Substitutions in a minibinder against an RHS repeat-associated core domain-containing protein

The target is an RHS repeat-associated core domain-containing protein from Planctomycetota, or possibly one domain of it.

Target sequence: MGVYYYYVNETRSQYFCIDPSGRDIKQYAVGHNIGSRAFSYLLLDKNEYATGVKDHPLVGSWMGDRCYITGDDYCTSFAGIQTEYEDIGQQVIELMVHNDPWELLQYGGVDWLLDLIQQSGQFVTITNEMRKRMSHVFRCARQESPSEDLDRICEALKR

Starting minibinder: SVDELIAEIEALVKAYKKNGTMSSADLARLIELGEELKAAAGDDDELQKKSAQALFQVGMVSFRVEREAERQ

Computed backbone of the complex, before any changes:
């Protein structure tokens, strides 16, 4: 098992982890993954935006809170968070699909995204509503710039 | 029913969080409940949304229990 990085809100007793599965993430790479992208939406000042993003209950919900990023390194402080805090990973993926499914591919990669869509080794439920949103976005992307990866994604979403 | 399956899952998850452990029998029951919940929700959009958090908890608890067993 590799080390997983968790985004923690101490004020609300919440956390999430959306790492491409099974990889050690170097400290410098923490800022370049899908978890950090999702984290920025949670910190967004939604009063400054008139987009559909601000309609999701997670947008801006962490603004002004005590938040930090921590590694899963076998220490007992992390075990306490997993036991006592609410894991909001499902809702965070729902937010990412609501806002821009393309970012799941861009920051998560094609293999991780296929595992997510196919529910292979992933815990998040992709609802029919999420699936329809993703299909629309990826079919449009494929029409504009065809690729084998987009063919695979679109085919997986049909199931 | 979906409501009953969710309640059973939540009870097992709550016990796990309180005790810090889960027996092999409870783990097998939790996994079975997750499969039953997926089937009960089927293709219904509202039932899928209602079930999503409980299904997520089944996956996360199962992962933690199995990972902890591997560490021993």
């Amino acid at each position: 098992m590799g080390v997983y990085y968790y985004y923690v809100n101490e004020t609300r007793s919440q956390y999430f982890c959306i790492d491409p599965s099974g990889r050690d993430i170097k400290q410098y790479a923490v800022g370049h993954n899908i978890g950090s992208r999702a984290f920025s939406y949670l910190l967004l000042d939604k009063n400054e935006y008139a987009t559909g993003v601000k309609d999701h209950p997670l947008v801006g919900s962490w603004m002004g809170d005590r938040c930090y990023i921590t590694g899963d390194d076998y220490c007992t402080s992390f075990a306490g968070i997993q036991t006592e805090y609410e894991d909001i990973g499902q809702q965070v993926i729902e937010l990412m699909v609501h806002n821009d499914p393309w970012e799941l591919l861009q920051y998560g990669g094609v293999d991780w995204l296929l595992d997510l869509i196919q529910q292979s080794g992933q815990f998040v439920t992709i609802t029919n509503e999420m699936r329809k949103r993703m299909s629309h976005v990826f079919r449009c992307a494929r029409q504009e710039s065809p690729s084998e990866d987009l063919d695979r994604i679109c085919e997986a979403l049909k199931r | 029913s979906v409501d009953e399956l969710i309640a059973e899952i939540e009870a097992l998850v709550k016990a796990y969080k309180k005790n810090g452990t889960m027996s092999s029998a409870d783990l097998a029951r939790l996994i079975e409940l997750g499969e039953e919940l997926k089937a009960a929700a089927g293709d219904d959009d509202e039932l899928q949304k209602k079930s999503a958090q409980a299904l997520f908890q089944v996956g996360m608890v199962s992962f933690r229990v199995e990972r902890e067993a591997e560490r021993q």

All structures and binding outcomes here come from computation rather than experiment.

1. Versus the starting design, D43->Q/D45->H is predicted to bind far worse. Binder D43 sits in a loop and hydrogen-bonds through its backbone to target N128, while D45, on binder helix 3, only grazes target N128, E129 and K132. The variant cannot be placed reliably on the target, and this step cannot separate the two substitutions. The starting design remains the incumbent.

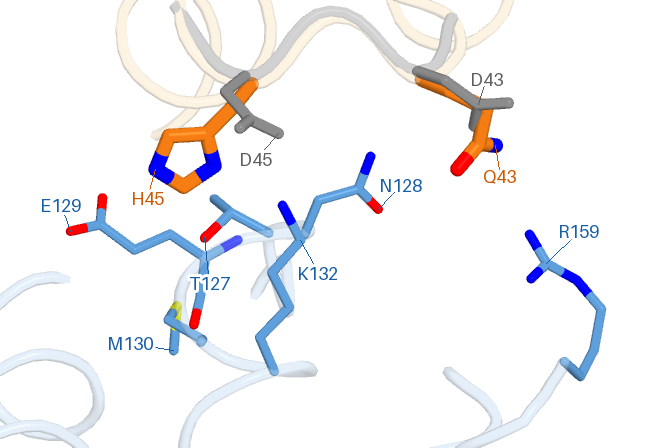
D43->Q/D45->H laid onto the earlier design's pose, with old side chains gray, new ones orange and target residues, including N128, E129 and K132, blue. Only one of the repeated predictions is pictured each time, with dashes for its possible hydrogen bonds; the description keeps to bonds found in a majority of the models.

2. Predicted binding after F56->W is stronger. On binder helix 3, phenylalanine rests against target D87, G89, Q90, F123 and V124. Tryptophan keeps these neighbours and adds a hydrogen bond to D87, which phenylalanine's ring cannot donate. That bond plausibly outweighs the loss of packing between binder Q48 and target N128. This variant becomes the incumbent.

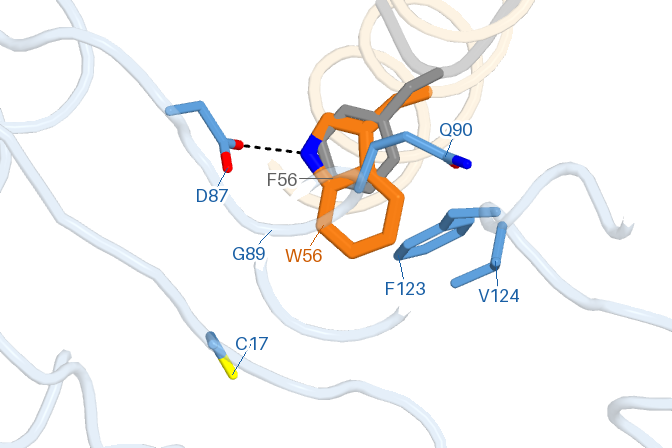
F56->W with target D87, G89, Q90, F123 and V124.

3. By the model's reckoning, the M60->H/R71->N variant is a weaker binder than the incumbent. On helix 3, binder M60 lies against target F123, which histidine only brushes. Binder R71 forms salt bridges with target D72 and D73 and bonds to the D72 backbone, whereas neutral asparagine finds no lasting partner. Binder R67 also loses its hydrogen bond to target G2. Either substitution could be responsible, and neither is kept.

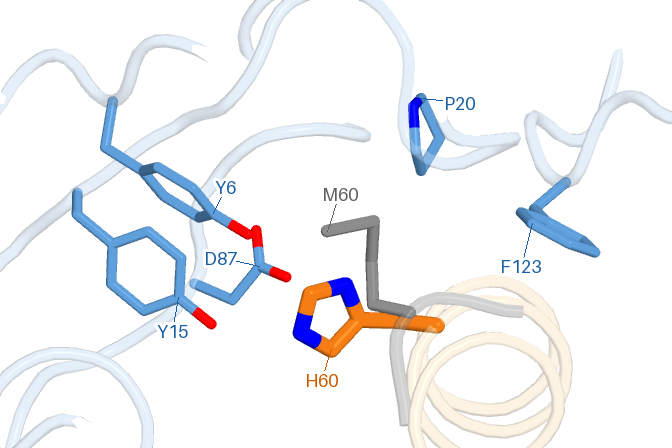
M60->H with target Y6, Y15, P20, D87 and F123.

4. Versus the incumbent, Q48->Y is predicted to bind far worse. The glutamine, early in binder helix 3, leans on target T127 and hydrogen-bonds to the backbone of target N128. Tyrosine yields no dependable bound structure, so the idea that its rigid ring is too bulky here is only an inference. Q48 stays.

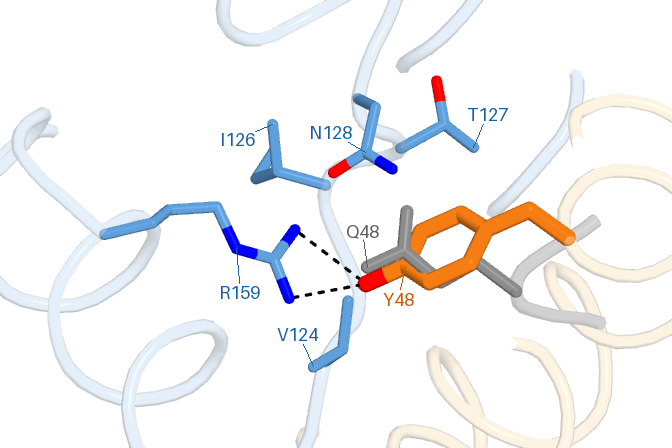
Q48->Y with target V124, I126, T127 and N128.

5. Modelled binding after E70->L is weaker. Near the end of binder helix 3, glutamate scarcely reaches target M1, while leucine settles against it. The added contact does not explain the decline, and it shows that more packing need not improve a design. The incumbent keeps E70.

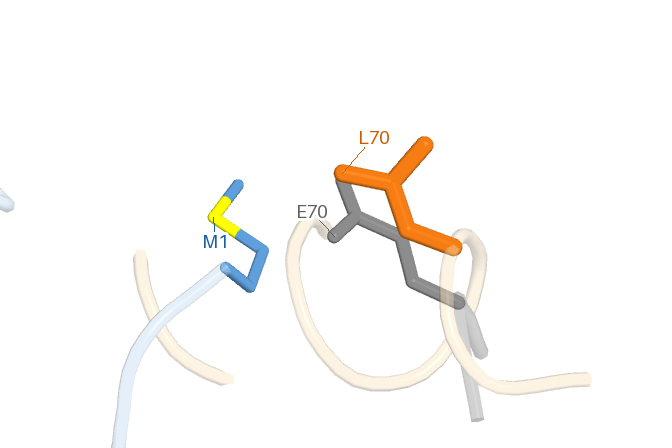
E70->L with target M1.

6. The model rates the Q53->T variant a weaker binder than the incumbent. From helix 3, binder Q53 hydrogen-bonds to target Q91 and to the backbone of target D87. Threonine holds only the Q91 bond, probably because it is too short to serve both partners. New packing between binder F63 and target P20 does not make up the difference, and Q53 is retained.

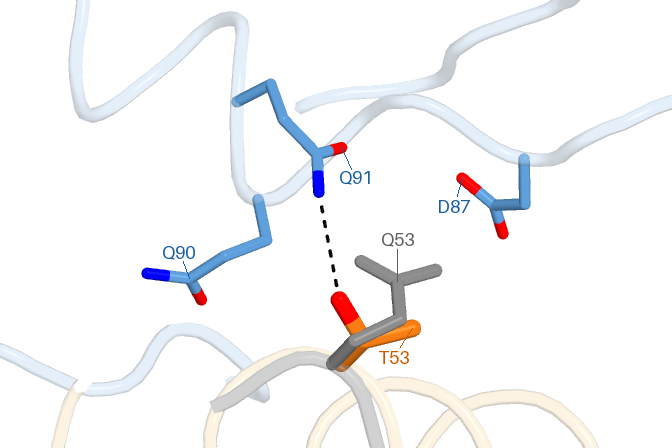
Q53->T with target D87, Q90 and Q91.

7. Compared with the incumbent, D45->H is expected to bind far worse. Binder D45 now hydrogen-bonds to target N128, and replacing it leaves no trustworthy placement. A small carboxylate may suit the start of helix 3 better than an imidazole ring does. This substitution could therefore account for step 1 by itself, although D43->Q is untested alone. It is dropped.

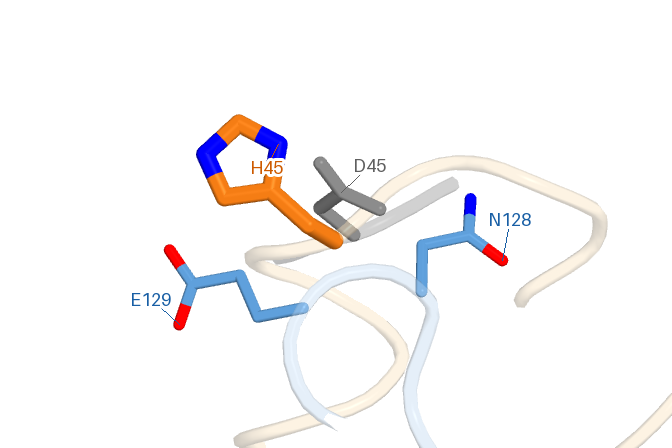
D45->H with target N128 and E129.

8. Computed binding after Q48->T is about the same. Threonine still rests on target T127 but gives up the hydrogen bond to the backbone of target N128. Meanwhile, binder D45 shifts its own N128 bond to that backbone, and binder F63 picks up target P20. The glutamine's bond thus seems dispensable, or at least replaceable. The incumbent is unchanged.

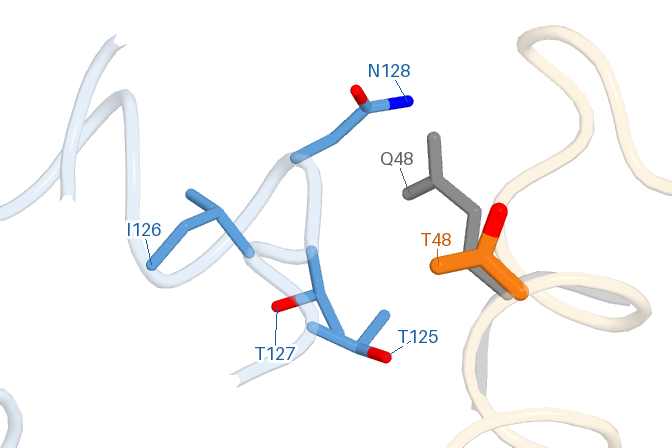
Q48->T with target T125, I126, T127 and N128.

9. By the model's estimate, the L55->H/R67->F variant is a weaker binder than the incumbent. Both positions lie on binder helix 3. Position 55 only skims target F123 and T125 with either residue. At 67, phenylalanine preserves packing with target M1 and Y4 but forfeits arginine's salt bridges to target D72 and D73 and its bond to the target G2 backbone. Losing the charge is a likely cause, though it is not isolated here. Neither substitution carries forward.

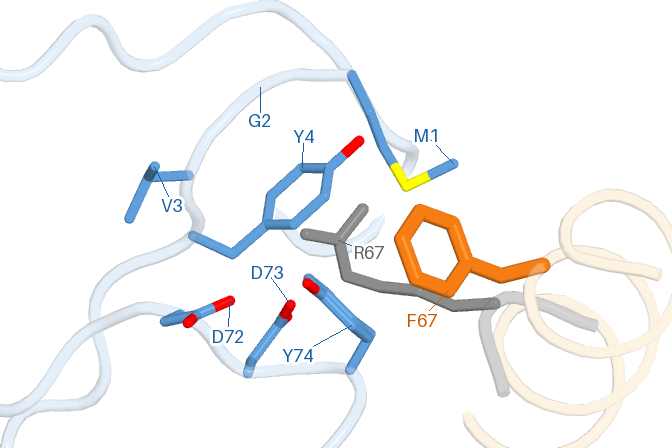
R67->F with target M1, G2, Y4, D72 and D73.

10. Against the incumbent, Q48->R/Q53->R is predicted to bind far worse. Binder Q48 bonds to the backbone of target N128, and binder Q53 to target Q91 and the D87 backbone. Longer, charged arginines may fit these sites poorly, but without a credible complex their contacts are unknown, and neither can be singled out. Both glutamines stay.

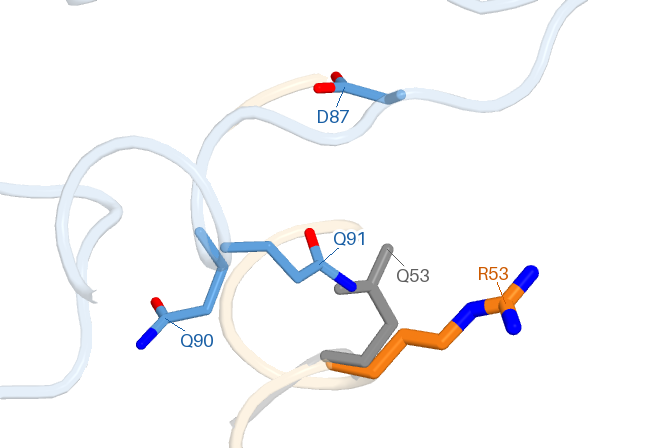
Q53->R laid onto the earlier design's pose, with target D87, Q90 and Q91.

11. Predicted binding after K49->R/A52->H is far weaker. On helix 3, binder K49 forms a salt bridge with target E129, and binder A52 nestles against target Q90 and T125. The variant's position on the target is uncertain. Since arginine conserves the charge, crowding by histidine is the more natural suspect, but the pair cannot establish that. The incumbent stands.

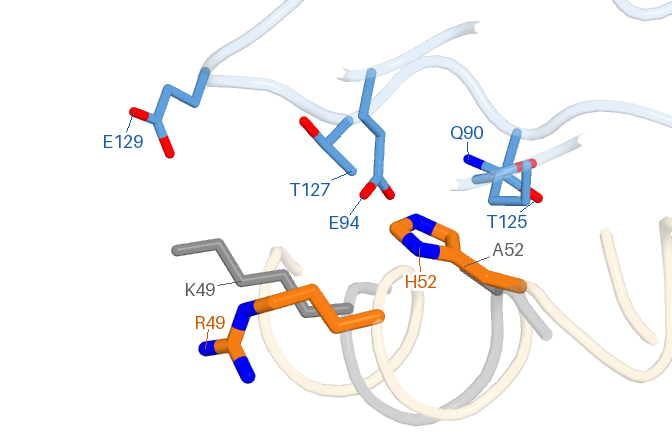
K49->R/A52->H with target Q90, T125 and E129.

12. By the model's reckoning, the R67->K variant is about as good a binder as the incumbent. Lysine reproduces arginine's contacts with the target: packing with M1 and Y4, a hydrogen bond to the G2 backbone, and salt bridges with D72 and D73. This suggests that the acidic patch accepts either long, positive side chain. With no clear gain, R67 stays.

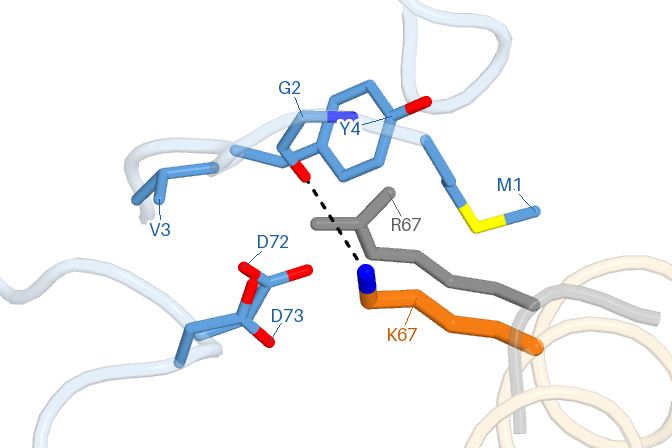
R67->K with target M1, G2, Y4, D72 and D73.

13. Versus the incumbent, R64->N is computed to bind worse. Binder R64, on helix 3, hydrogen-bonds to target Y15 and lies along target Q82. Asparagine replaces these contacts with a hydrogen bond to Q82, and is probably too small to span the site. Elsewhere, binder F63 gains target P20 and G22, while binder R67 loses its bond to target G2. The substitution is set aside.

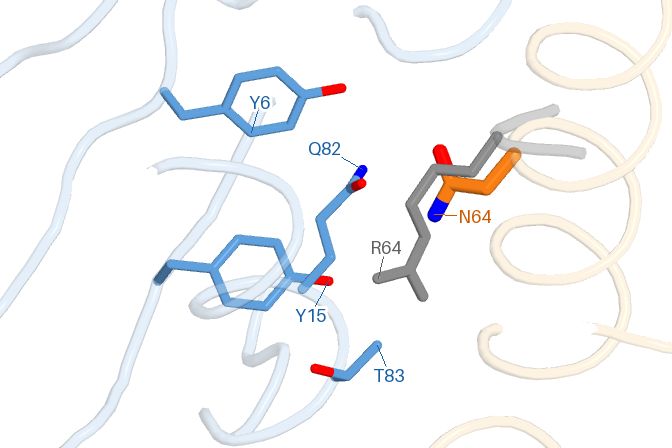
R64->N with target Y6, Y15, Q82 and T83.

14. Modelled binding after F63->H is stronger. On binder helix 3, phenylalanine contacts target Y4 and F123. Histidine keeps Y4, meets target P20 in place of F123, and hydrogen-bonds to the P20 backbone. The wider interface shifts too: on helix 2, binder E35 reaches target F123, and binder K38 bonds to the backbones of target Q119 and Q122. Binder W56 and M60 leave F123, and binder K49 loses its salt bridge. The gain may reflect the polar ring, this rearrangement or both. H63 joins W56 in the new incumbent.

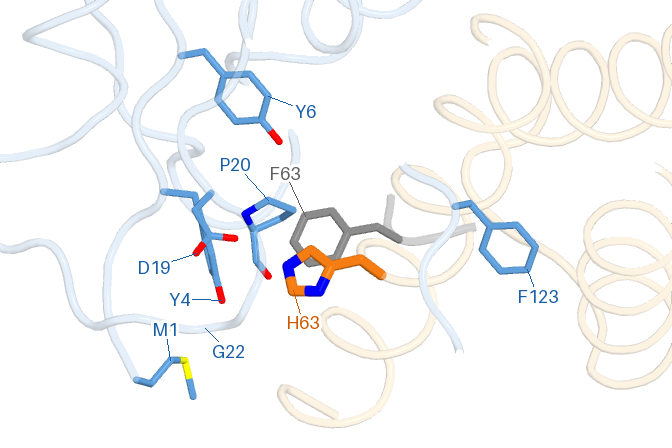
F63->H with target Y4, P20, G22 and F123.

15. The model judges the R67->V variant a far weaker binder than the incumbent. Here arginine bonds to the backbone of target G2, rests on target Y4 and pairs with target D72. Valine gives no convincing bound arrangement. It lacks the reach and charge that lysine preserves, and its branched side chain is less suited to a helix, any of which may contribute. R67 is kept.

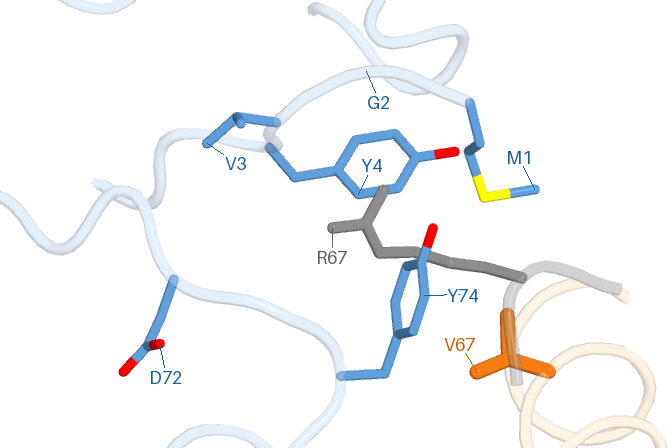
R67->V with target G2, Y4 and D72.

16. Versus the incumbent, Q48->M/R64->W is predicted to bind better. Methionine lies against target T127, as glutamine does. Tryptophan gives up arginine's hydrogen bond to target Q82 but spreads its broad ring over target Y15 and Q82. Binder D45 also gains packing with target T127 and bonds to the backbones of target N128 and E129, while binder M60 leaves target P20. Neither substitution is tested alone, so the credit belongs to the pair, and both are carried forward.

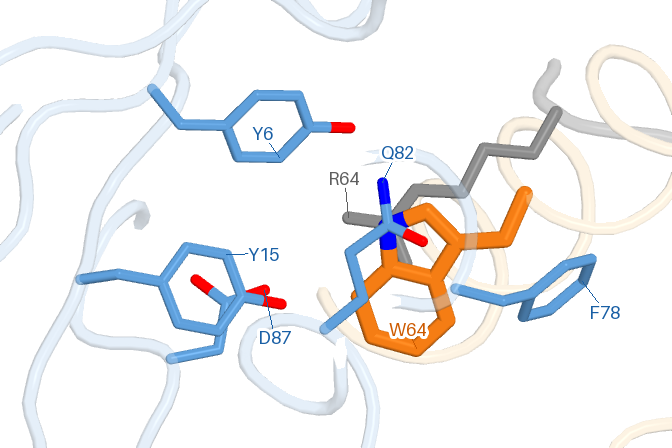
R64->W with target Y6, Y15, F78, Q82 and D87.

The best design overall carries Q48->M/F56->W/F63->H/R64->W and is predicted to bind far better than the start, with a confidently modelled interface.

Final minibinder: SVDELIAEIEALVKAYKKNGTMSSADLARLIELGEELKAAAGDDDELMKKSAQALWQVGMVSHWVEREAERQ

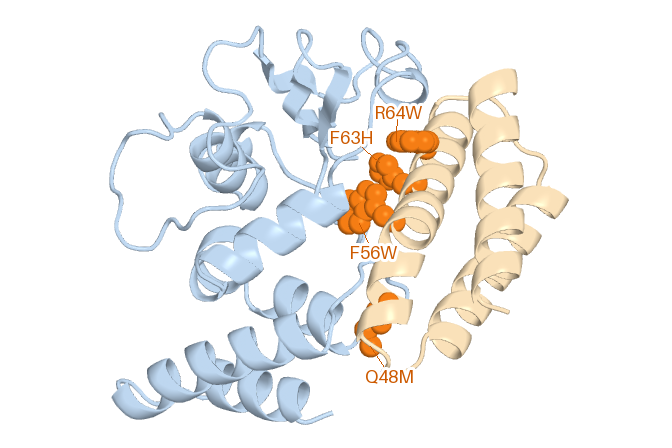
The whole final complex, with the target pale blue, the binder pale orange and side chains that differ from the start as orange spheres.

The predictions favor a binder that engages this target mainly through helix 3. At its centre, they prefer tryptophan at 56, which both packs and hydrogen-bonds to target D87, and glutamine at 53, long enough to reach target Q91 and the D87 backbone. Further along, they favor histidine at 63 beside target Y4, a large side chain at 64 against target Y15 and Q82, and a long positive residue at 67 facing target D72. At the start of the helix, they favor aspartate at 45 beside target N128. Position 48, against target T127, accepts glutamine, threonine or, alongside binder W64, methionine. Binder E35 and K38 add support around target F123.

The predictions argue against histidine at binder position 45, tyrosine at 48, leucine at 70, and short side chains at 53, 64 or 67. On the less direct evidence of paired substitutions, they also suggest keeping binder position 52 small, retaining binder M60 and R71, and avoiding arginines at 48 and 53 together.